# Interface variants of a minibinder against anthranilate synthase

The surface of anthranilate synthase covered by this 86-residue binder consisted mostly of loops, bordered by a helix and several strands, and mixed hydrophobic side chains with polar and acidic groups. All structures and outcomes described here were computed predictions, untested by experiment.

Target sequence: MVEVLVIDNIDSFVYNLVQYIGELGAKPKVKINDISIEKIKTLNPEKIVISPGPGRPENAGNIIKIIQEFGPKIPILGVCLGHQGIAVAFDGTVGLSKNLMHGKVSVIKHDGKGIFKGIKNPFEGTRYHSLVVEEETLPDCFEVSARAIDEFEEIMAMRHKDFPIKGVQFHPESILTEEGKKIIKNFLDGE

Starting binder: NRLFEDFERLLEEIGEGKMTEERRKRFLRYAEELRKIVEKIRDPEIQAEFLDVVTMVQFGVEYGMYLSVPHLIRFLRRVREVAEGQ

Structure prediction before any mutation:
Amino acid sequence: MVEVLVIDNIDSFVYNLVQYIGELGAKPKVKINDISIEKIKTLNPEKIVISPGPGRPENAGNIIKIIQEFGPKIPILGVCLGHQGIAVAFDGTVGLSKNLMHGKVSVIKHDGKGIFKGIKNPFEGTRYHSLVVEEETLPDCFEVSARAIDEFEEIMAMRHKDFPIKGVQFHPESILTEEGKKIIKNFLDGE
Amino acid sequence: NRLFEDFERLLEEIGEGKMTEERRKRFLRYAEELRKIVEKIRDPEIQAEFLDVVTMVQFGVEYGMYLSVPHLIRFLRRVREVAEGQ
């Protein structure tokens, strides 16, 4: 059973993400984002999932340090705020989305690789965010793996070229996100 | 003023029991009132952050997702503090 540390960024719906991880046969353990590096080393998780949450990733407890310390070593999936934290951890920036309408379901195209292996293309995914990773500052160590199909084509997912680090801007834990559970399964399976 | 107290009481009811249709309707009504308060917050970055949360919890509760009551109570208290401090 894969042991997964879920870093909770004070997300009102964190347990929906936890529930999917558990249903997929993994063993989730939830800790608030102020958990220390030393405590994480003691827990010795096989994978880390960083939850959504409010505000900017720079202010989300220790997630930047966690990503920097553990991302080269163990797989990390960042969701929404967690995805943004991954970009910031490697010197990218976040800014306001050009499409600021909240509660949207977007049509998302992807590259069919990694966590998107076997996923419907395109698919509908739920977006709640006002912030997005700014493409102009996306670090060269990342490649874009998904985009919204709209006028702005904002980044919806990315992966690190060398380390097992992946981020998604949309919410795979939402019941309105098509195939969201399967995307999480791909991450847990090592994709 | 009364919204924050009423909403927090509703959340305590949800945390101690289960989400009923009556509680869901009250939640959605209170969330809409909260949105109106948030829309008057002068700092646009804080306003956007708070609108993200309000929108997320409205949709999540409408569609039956599992709510973290402690996290939402913490959020309500933050909204009240910011709104009353301006």
């Amino acid at each position: 059973m894969v042991e997964v540390l879920v870093i909770d960024n004070i997300d009102s719906f964190v347990y929906n993400l936890v529930q999917y991880i558990g249903e997929l046969g993994a063993k989730p353990k939830v800790k608030i984002n102020d958990i220390s590096i030393e405590k994480i080393k003691t827990l010795n998780p096989e994978k880390i999932v960083i939850s959504p949450g409010p505000g900017r990733p720079e202010n989300a407890g220790n997630i930047i340090k966690i990503i920097q310390e553990f991302g080269p070593k163990i797989p990390i999936l960042g969701v929404c705020l967690g995805h943004q934290g991954i970009a910031v951890a490697f010197d990218g920036t976040v800014g306001l989305s050009k499409n600021l309408m909240h509660g949207k379901v977007s049509v998302i195209k992807h590259d069919g690789k990694g966590i998107f292996k076997g996923i419907k293309n395109p698919f509908e995914g739920t977006r709640y965010h006002s912030l997005v990773v700014e493409e102009e500052t996306l670090p060269d160590c990342f490649e874009v793996s998904a985009r919204a199909i709209d006028e702005f084509e904002e980044i919806m997912a990315m992966r690190h070229k060398d380390f097992p680090i992946k981020g998604v801007q949309f919410h795979p834990e939402s019941i309105l996100t098509e195939e969201g559970k399967k995307i999480i399964k791909n991450f847990l399976d090592g994709e | 003023n009364r919204l924050f107290e009423d909403f927090e009481r509703l959340l305590e009811e949800i945390g101690e029991g289960k989400m009923t249709e009556e509680r869901r309707k009250r939640f959605l009504r209170y969330a809409e009132e909260l949105r109106k308060i948030v829309e008057k917050i002068r700092d646009p970055e804080i306003q956007a952050e708070f609108l993200d949360v309000v929108t997320m919890v409205q949709f999540g509760v409408e569609y039956g997702m599992y709510l973290s009551v402690p996290h939402l109570i913490r959020f309500l208290r933050r909204v009240r503090e910011v709104a009353e401090g301006q």

Residues below belong to the binder unless assigned to the target. In the starting design, helix 3 ran past target P54, S130, F13 and L176, the following loop met target S12, F13 and N16, and helix 4 lay against target D8, I10 and D11. Each mutant was made from, and compared with, the best design so far, called the incumbent.

## A48L and Y63H

The predicted binding outlook for A48L with Y63H was likely positive, and both changes were carried forward. In helix 3, L48 packed against target S130, which alanine had only grazed, while H63 kept target L176 but lost target I175. Y66 shifted its packing from target N16 and Q19 to target Y15, and E45 lost its salt bridge to target R56. Leucine's longer reach may have helped, but neither change was tested alone.

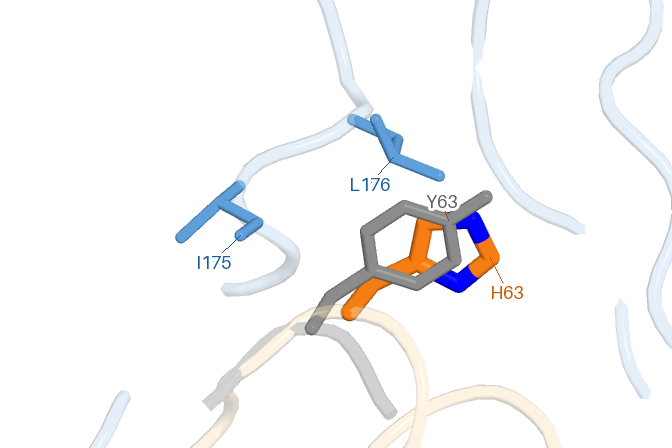
Y63H beside target I175 and L176, with the old side chain gray, the new one orange and target residues blue. These views use one predicted model apiece and draw its polar contacts as dashes; the discussion ignores those that don't recur across predictions.

## L72T

The L72T mutant's predicted affinity probably rose above the incumbent's, and the change was kept. Leucine in helix 4 had scarcely reached target S12, whereas threonine hydrogen-bonded to it. H63 also regained target I175. A small hydroxyl-bearing side chain plausibly suited the serine better than a hydrocarbon did.

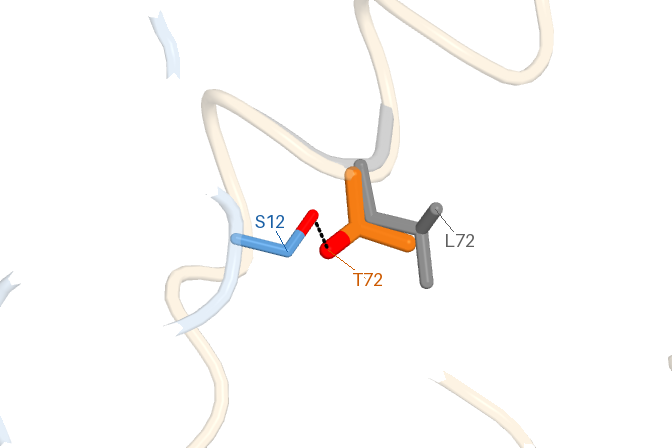
L72T beside target S12.

## V57W and L67F

Versus the incumbent, the V57W and L67F mutant was probably the weaker binder in the predictions, and was set aside. Position 57 in helix 3 traded packing against target F13 for a hydrogen bond to target S12, while F67 in the loop touched both. Although contacts were gained elsewhere, two added aromatic side chains may have crowded this patch.

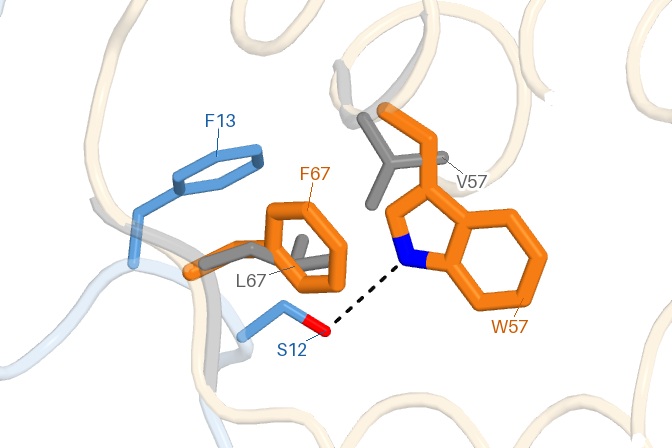
V57W and L67F beside target S12 and F13.

## H63K and S68Q

In terms of modelled binding, H63K with S68Q presumably made the binder inferior to the incumbent. K63 retained target I175 but lost target L176. In the loop, Q68 preserved the backbone hydrogen bond to target S12 and added packing against target Y15. A charge beside hydrophobic residues or extra bulk in the loop could have been responsible.

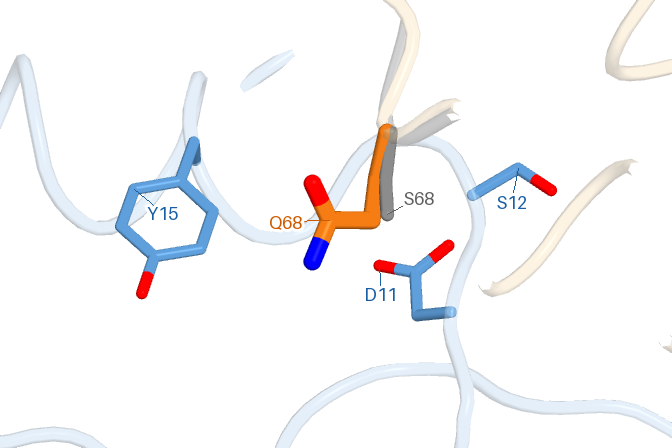
S68Q beside target D11, S12 and Y15.

## R74Y

The computed binding outlook for R74Y was likely neutral, so the incumbent stayed. Arginine and tyrosine both rested on target I10 from helix 4, suggesting that this contact needed packing surface more than charge.

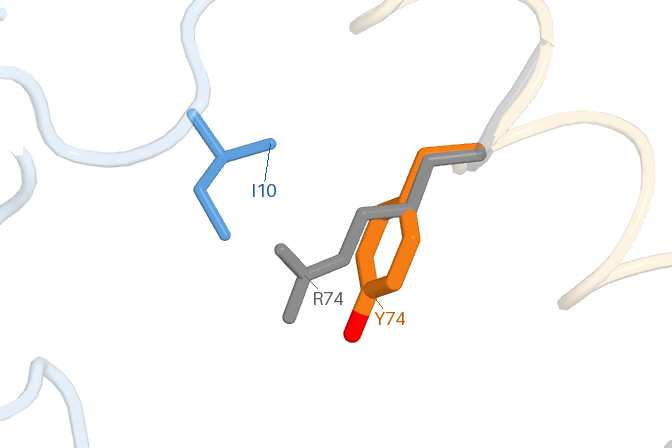
R74Y beside target I10.

## L48V and M56R

With L48V and M56R, predicted affinity probably stayed level with the incumbent's, and neither was kept. Position 48 made only marginal contact with target S130 either way. In helix 3, the binder's R56 preserved methionine's packing against target F13 and Y128, adding salt bridges to target D11 and E173 and a hydrogen bond to target H171. H63, meanwhile, lost target I175.

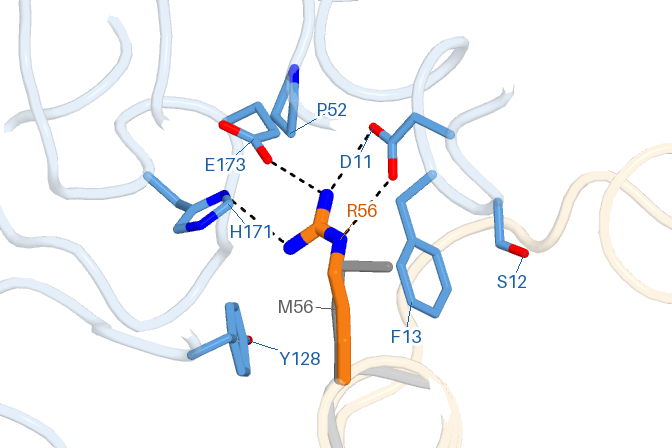
M56R among target D11, F13, Y128, H171 and E173.

## E45D, H71F and R78A

Against the incumbent, the mutant carrying E45D, H71F and R78A was predicted to be probably a far weaker binder. E45 and R78 had only brushed the target, whereas H71 in helix 4 had hydrogen-bonded to target D8 and packed against target D8, I10 and D11. Phenylalanine cannot form that bond, a possible cause, but the mutant could not be placed reliably enough to read its contacts.

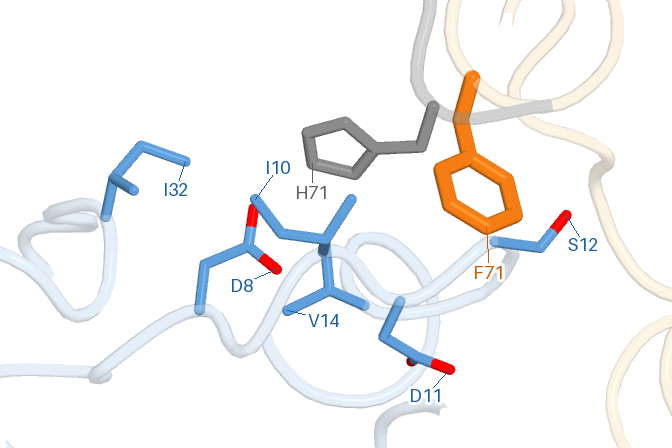
H71F beside target D8, I10 and D11.

## H71L

For predicted binding, H71L presumably left the binder far inferior to the incumbent. Leucine still touched target I10 and D11, but lost both the hydrogen bond and the packing with target D8. This isolated change suggested that the aspartate needed a polar partner, which hydrophobic bulk could not replace.

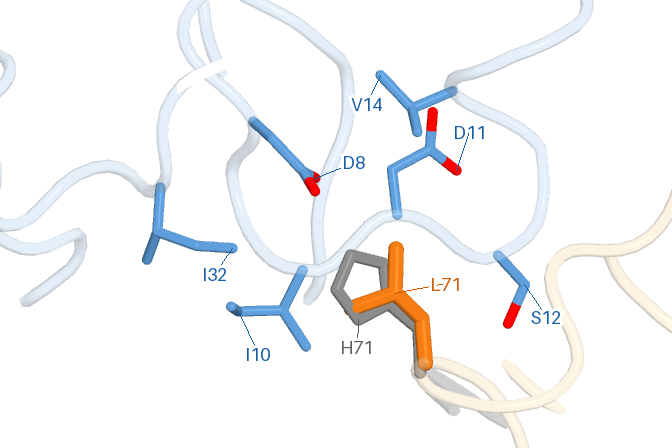
H71L beside target D8, I10 and D11.

## M56R

For M56R alone, the modelled binding outlook was likely neutral, and methionine remained. Arginine again kept the packing against target F13 and Y128 while bonding to target D11, E173 and H171. The cost of stripping water from these charged groups may have cancelled the benefit of pairing them.

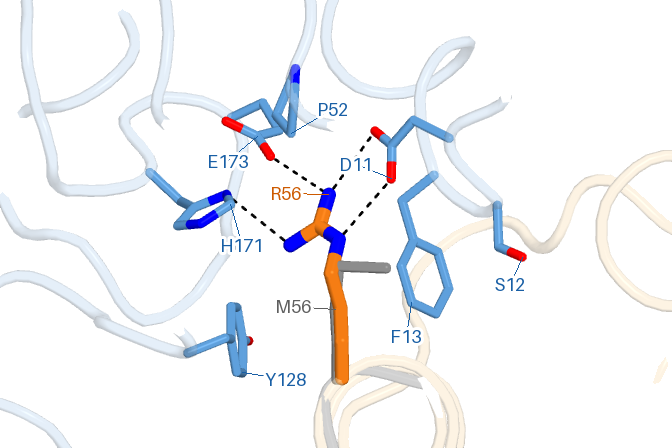
M56R among target D11, F13, Y128, H171 and E173.

## V53A, Y66F and L67V

With V53A, Y66F and L67V, expected affinity probably sank below the incumbent's. A53 in helix 3 lost valine's contact with target P54. In the loop, F66 kept its backbone hydrogen bond to target N16 but packed there instead of against target Y15, while V67 still met target F13. Trimming three side chains may have loosened the fit, though their shares could not be separated.

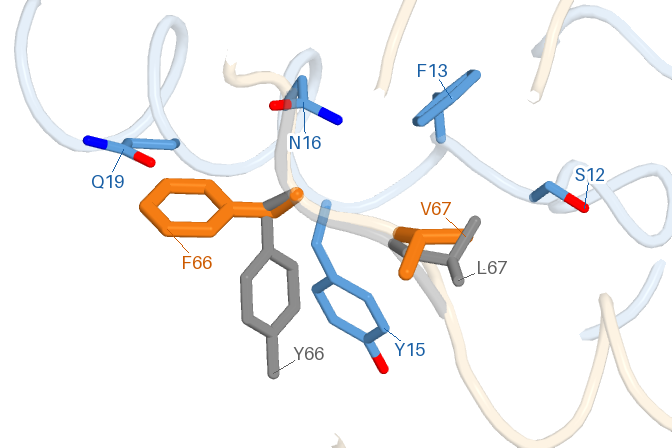
Y66F and L67V beside target F13, Y15 and N16.

## K18G, V57L and R74Y

Versus the incumbent, the K18G, V57L and R74Y mutant was probably the stronger binder as modelled, and all three changes were carried forward. Loop position 18 had no stable target contact before or after. L57 and Y74 kept their predecessors' partners, target F13 and I10 respectively, and H71 gained packing against target S12. Since R74Y alone had been neutral, a fuller fit of leucine against target F13 was a plausible cause, although K18G or the combination could have contributed.

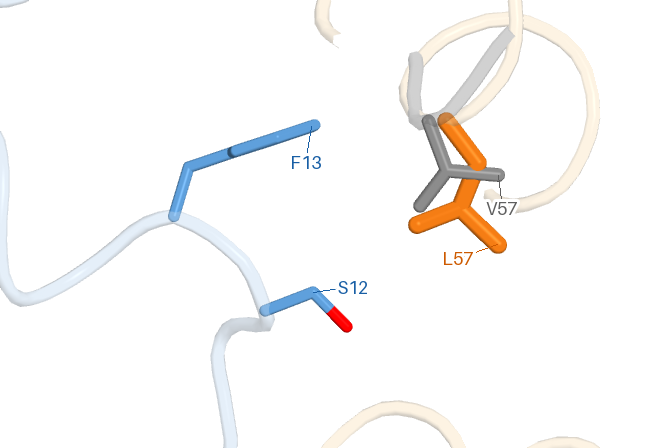
V57L beside target S12 and F13.

## L67P

In terms of computed binding, L67P presumably made the binder inferior to the incumbent. Proline still touched target F13, and L57 gained target S12, but M65, Y66 and S68 lost packing against target E173, Y15 and S12, respectively. Proline restricts the backbone and may have pulled its loop neighbours out of position.

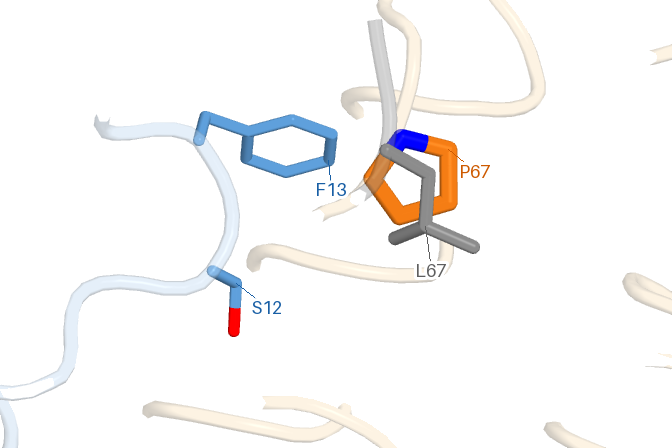
L67P beside target S12 and F13.

## V61L

The predicted binding outlook for V61L was likely neutral, and valine was retained. Leucine in helix 3 packed against target F13, which valine had only skimmed. That ring already had several binder partners, so another perhaps added little.

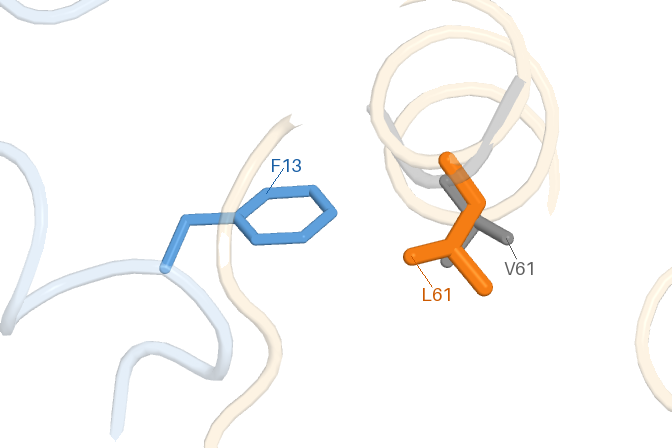
V61L beside target F13.

## M56I and M65I

The M56I and M65I mutant's computed affinity probably fell far below the incumbent's. I56 maintained contact with target F13 and Y128. In the loop, M65 had spanned target F13, N16, E173 and S174, but I65 reached only the first. This pointed to a need for methionine's long, flexible chain at position 65, without excluding a cost from M56I.

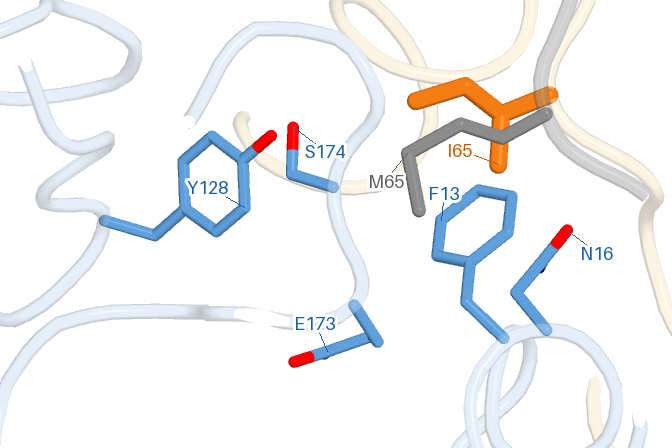
M65I among target F13, N16, E173 and S174.

## E45Q, D52E and V61R

Compared with the incumbent, the E45Q, D52E and V61R mutant was probably a much weaker binder by prediction. Within helix 3, Q45 and R61 hardly touched the target, and E52 reproduced aspartate's hydrogen bonds to target S130 and packing against target H129 and S130. The contacts did not explain the loss.

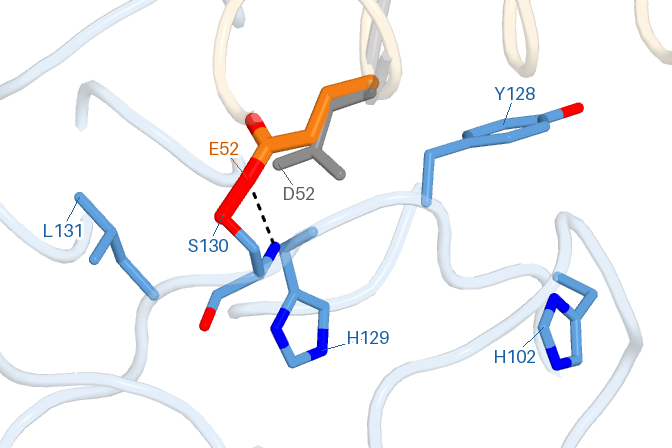
D52E beside target H129 and S130.

## L48K, M65W and S68T

For modelled binding, L48K, M65W and S68T presumably made the binder far inferior to the incumbent. K48 added target L96, W65 exchanged target E173 for target Y128, and T68 added a hydrogen bond to the backbone of target S12, a residue H71 no longer packed against. Rigid tryptophan may have fitted poorly in methionine's place, but the contacts singled out no cause.

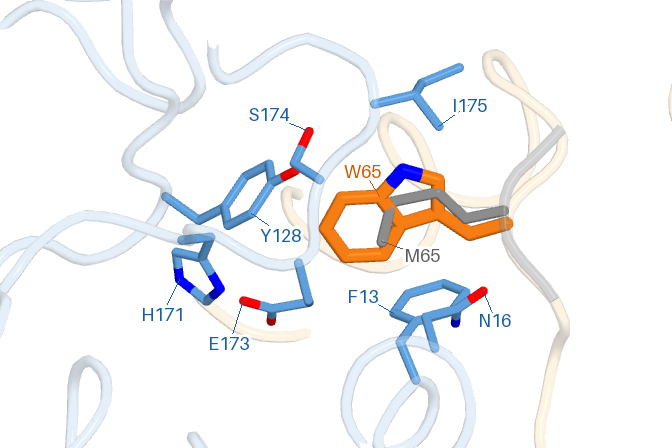
M65W among target F13, N16, Y128, E173 and S174.

## F59Y and H71Y

The computed binding outlook for F59Y with H71Y was likely negative. Y59 in helix 3 kept target T126, Y128 and L176 but lost target G103. Y71 preserved histidine's contacts, including the hydrogen bond to target D8, perhaps explaining why this mutant suffered less than H71L. Either tyrosine could have caused the decline.

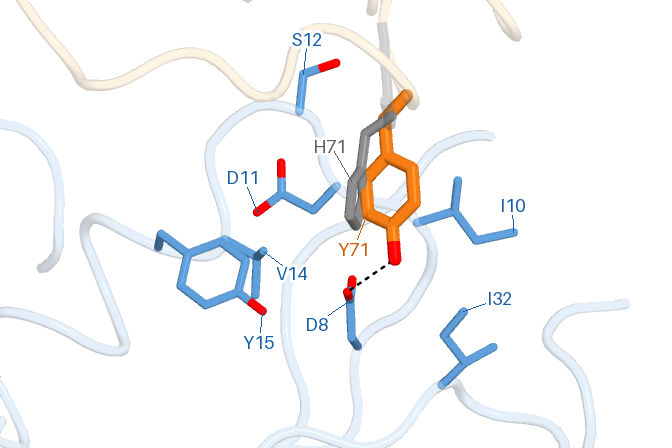
H71Y beside target D8, I10, D11 and S12.

## The final design and the target's preferences

The best design combined K18G, A48L, V57L, Y63H, L72T and R74Y. It was predicted to bind far better than the start, with a confidently modelled interface.

Final binder: NRLFEDFERLLEEIGEGGMTEERRKRFLRYAEELRKIVEKIRDPEIQLEFLDVVTMLQFGVEHGMYLSVPHTIYFLRRVREVAEGQ

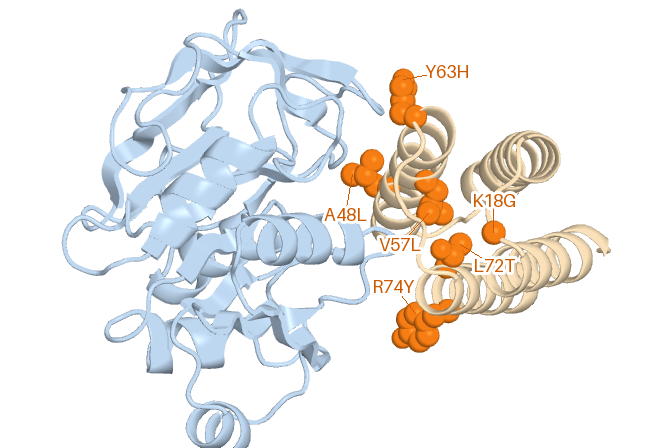
The final complex, with the target pale blue, the binder pale orange and side chains that differ from the start as orange spheres.

The predictions favored a hydrophobic cluster around target F13, supplied by M56, L57, M65 and L67, with polar partners nearby. The clearest evidence, from single changes, supported histidine at position 71 for target D8 and threonine at 72 for target S12. The favored design also used D52 and L48 against target S130, V53 against target P54, F59 and H63 against target L176, and backbone hydrogen bonds from Y66 and S68 to target N16 and S12. Arginine at 56, leucine at 61 and either arginine or tyrosine at 74 were tolerated.

The predictions disfavored a nonpolar residue at 71 and proline at 67. Less certainly, because the changes came in groups, they disfavored branched or bulky replacements for M65, paired aromatics at 57 and 67, smaller side chains at 53 and 67, and glutamate at 52 alongside arginine at 61. Side chains matched in size and polarity to their partners appeared to count for more than additional contacts.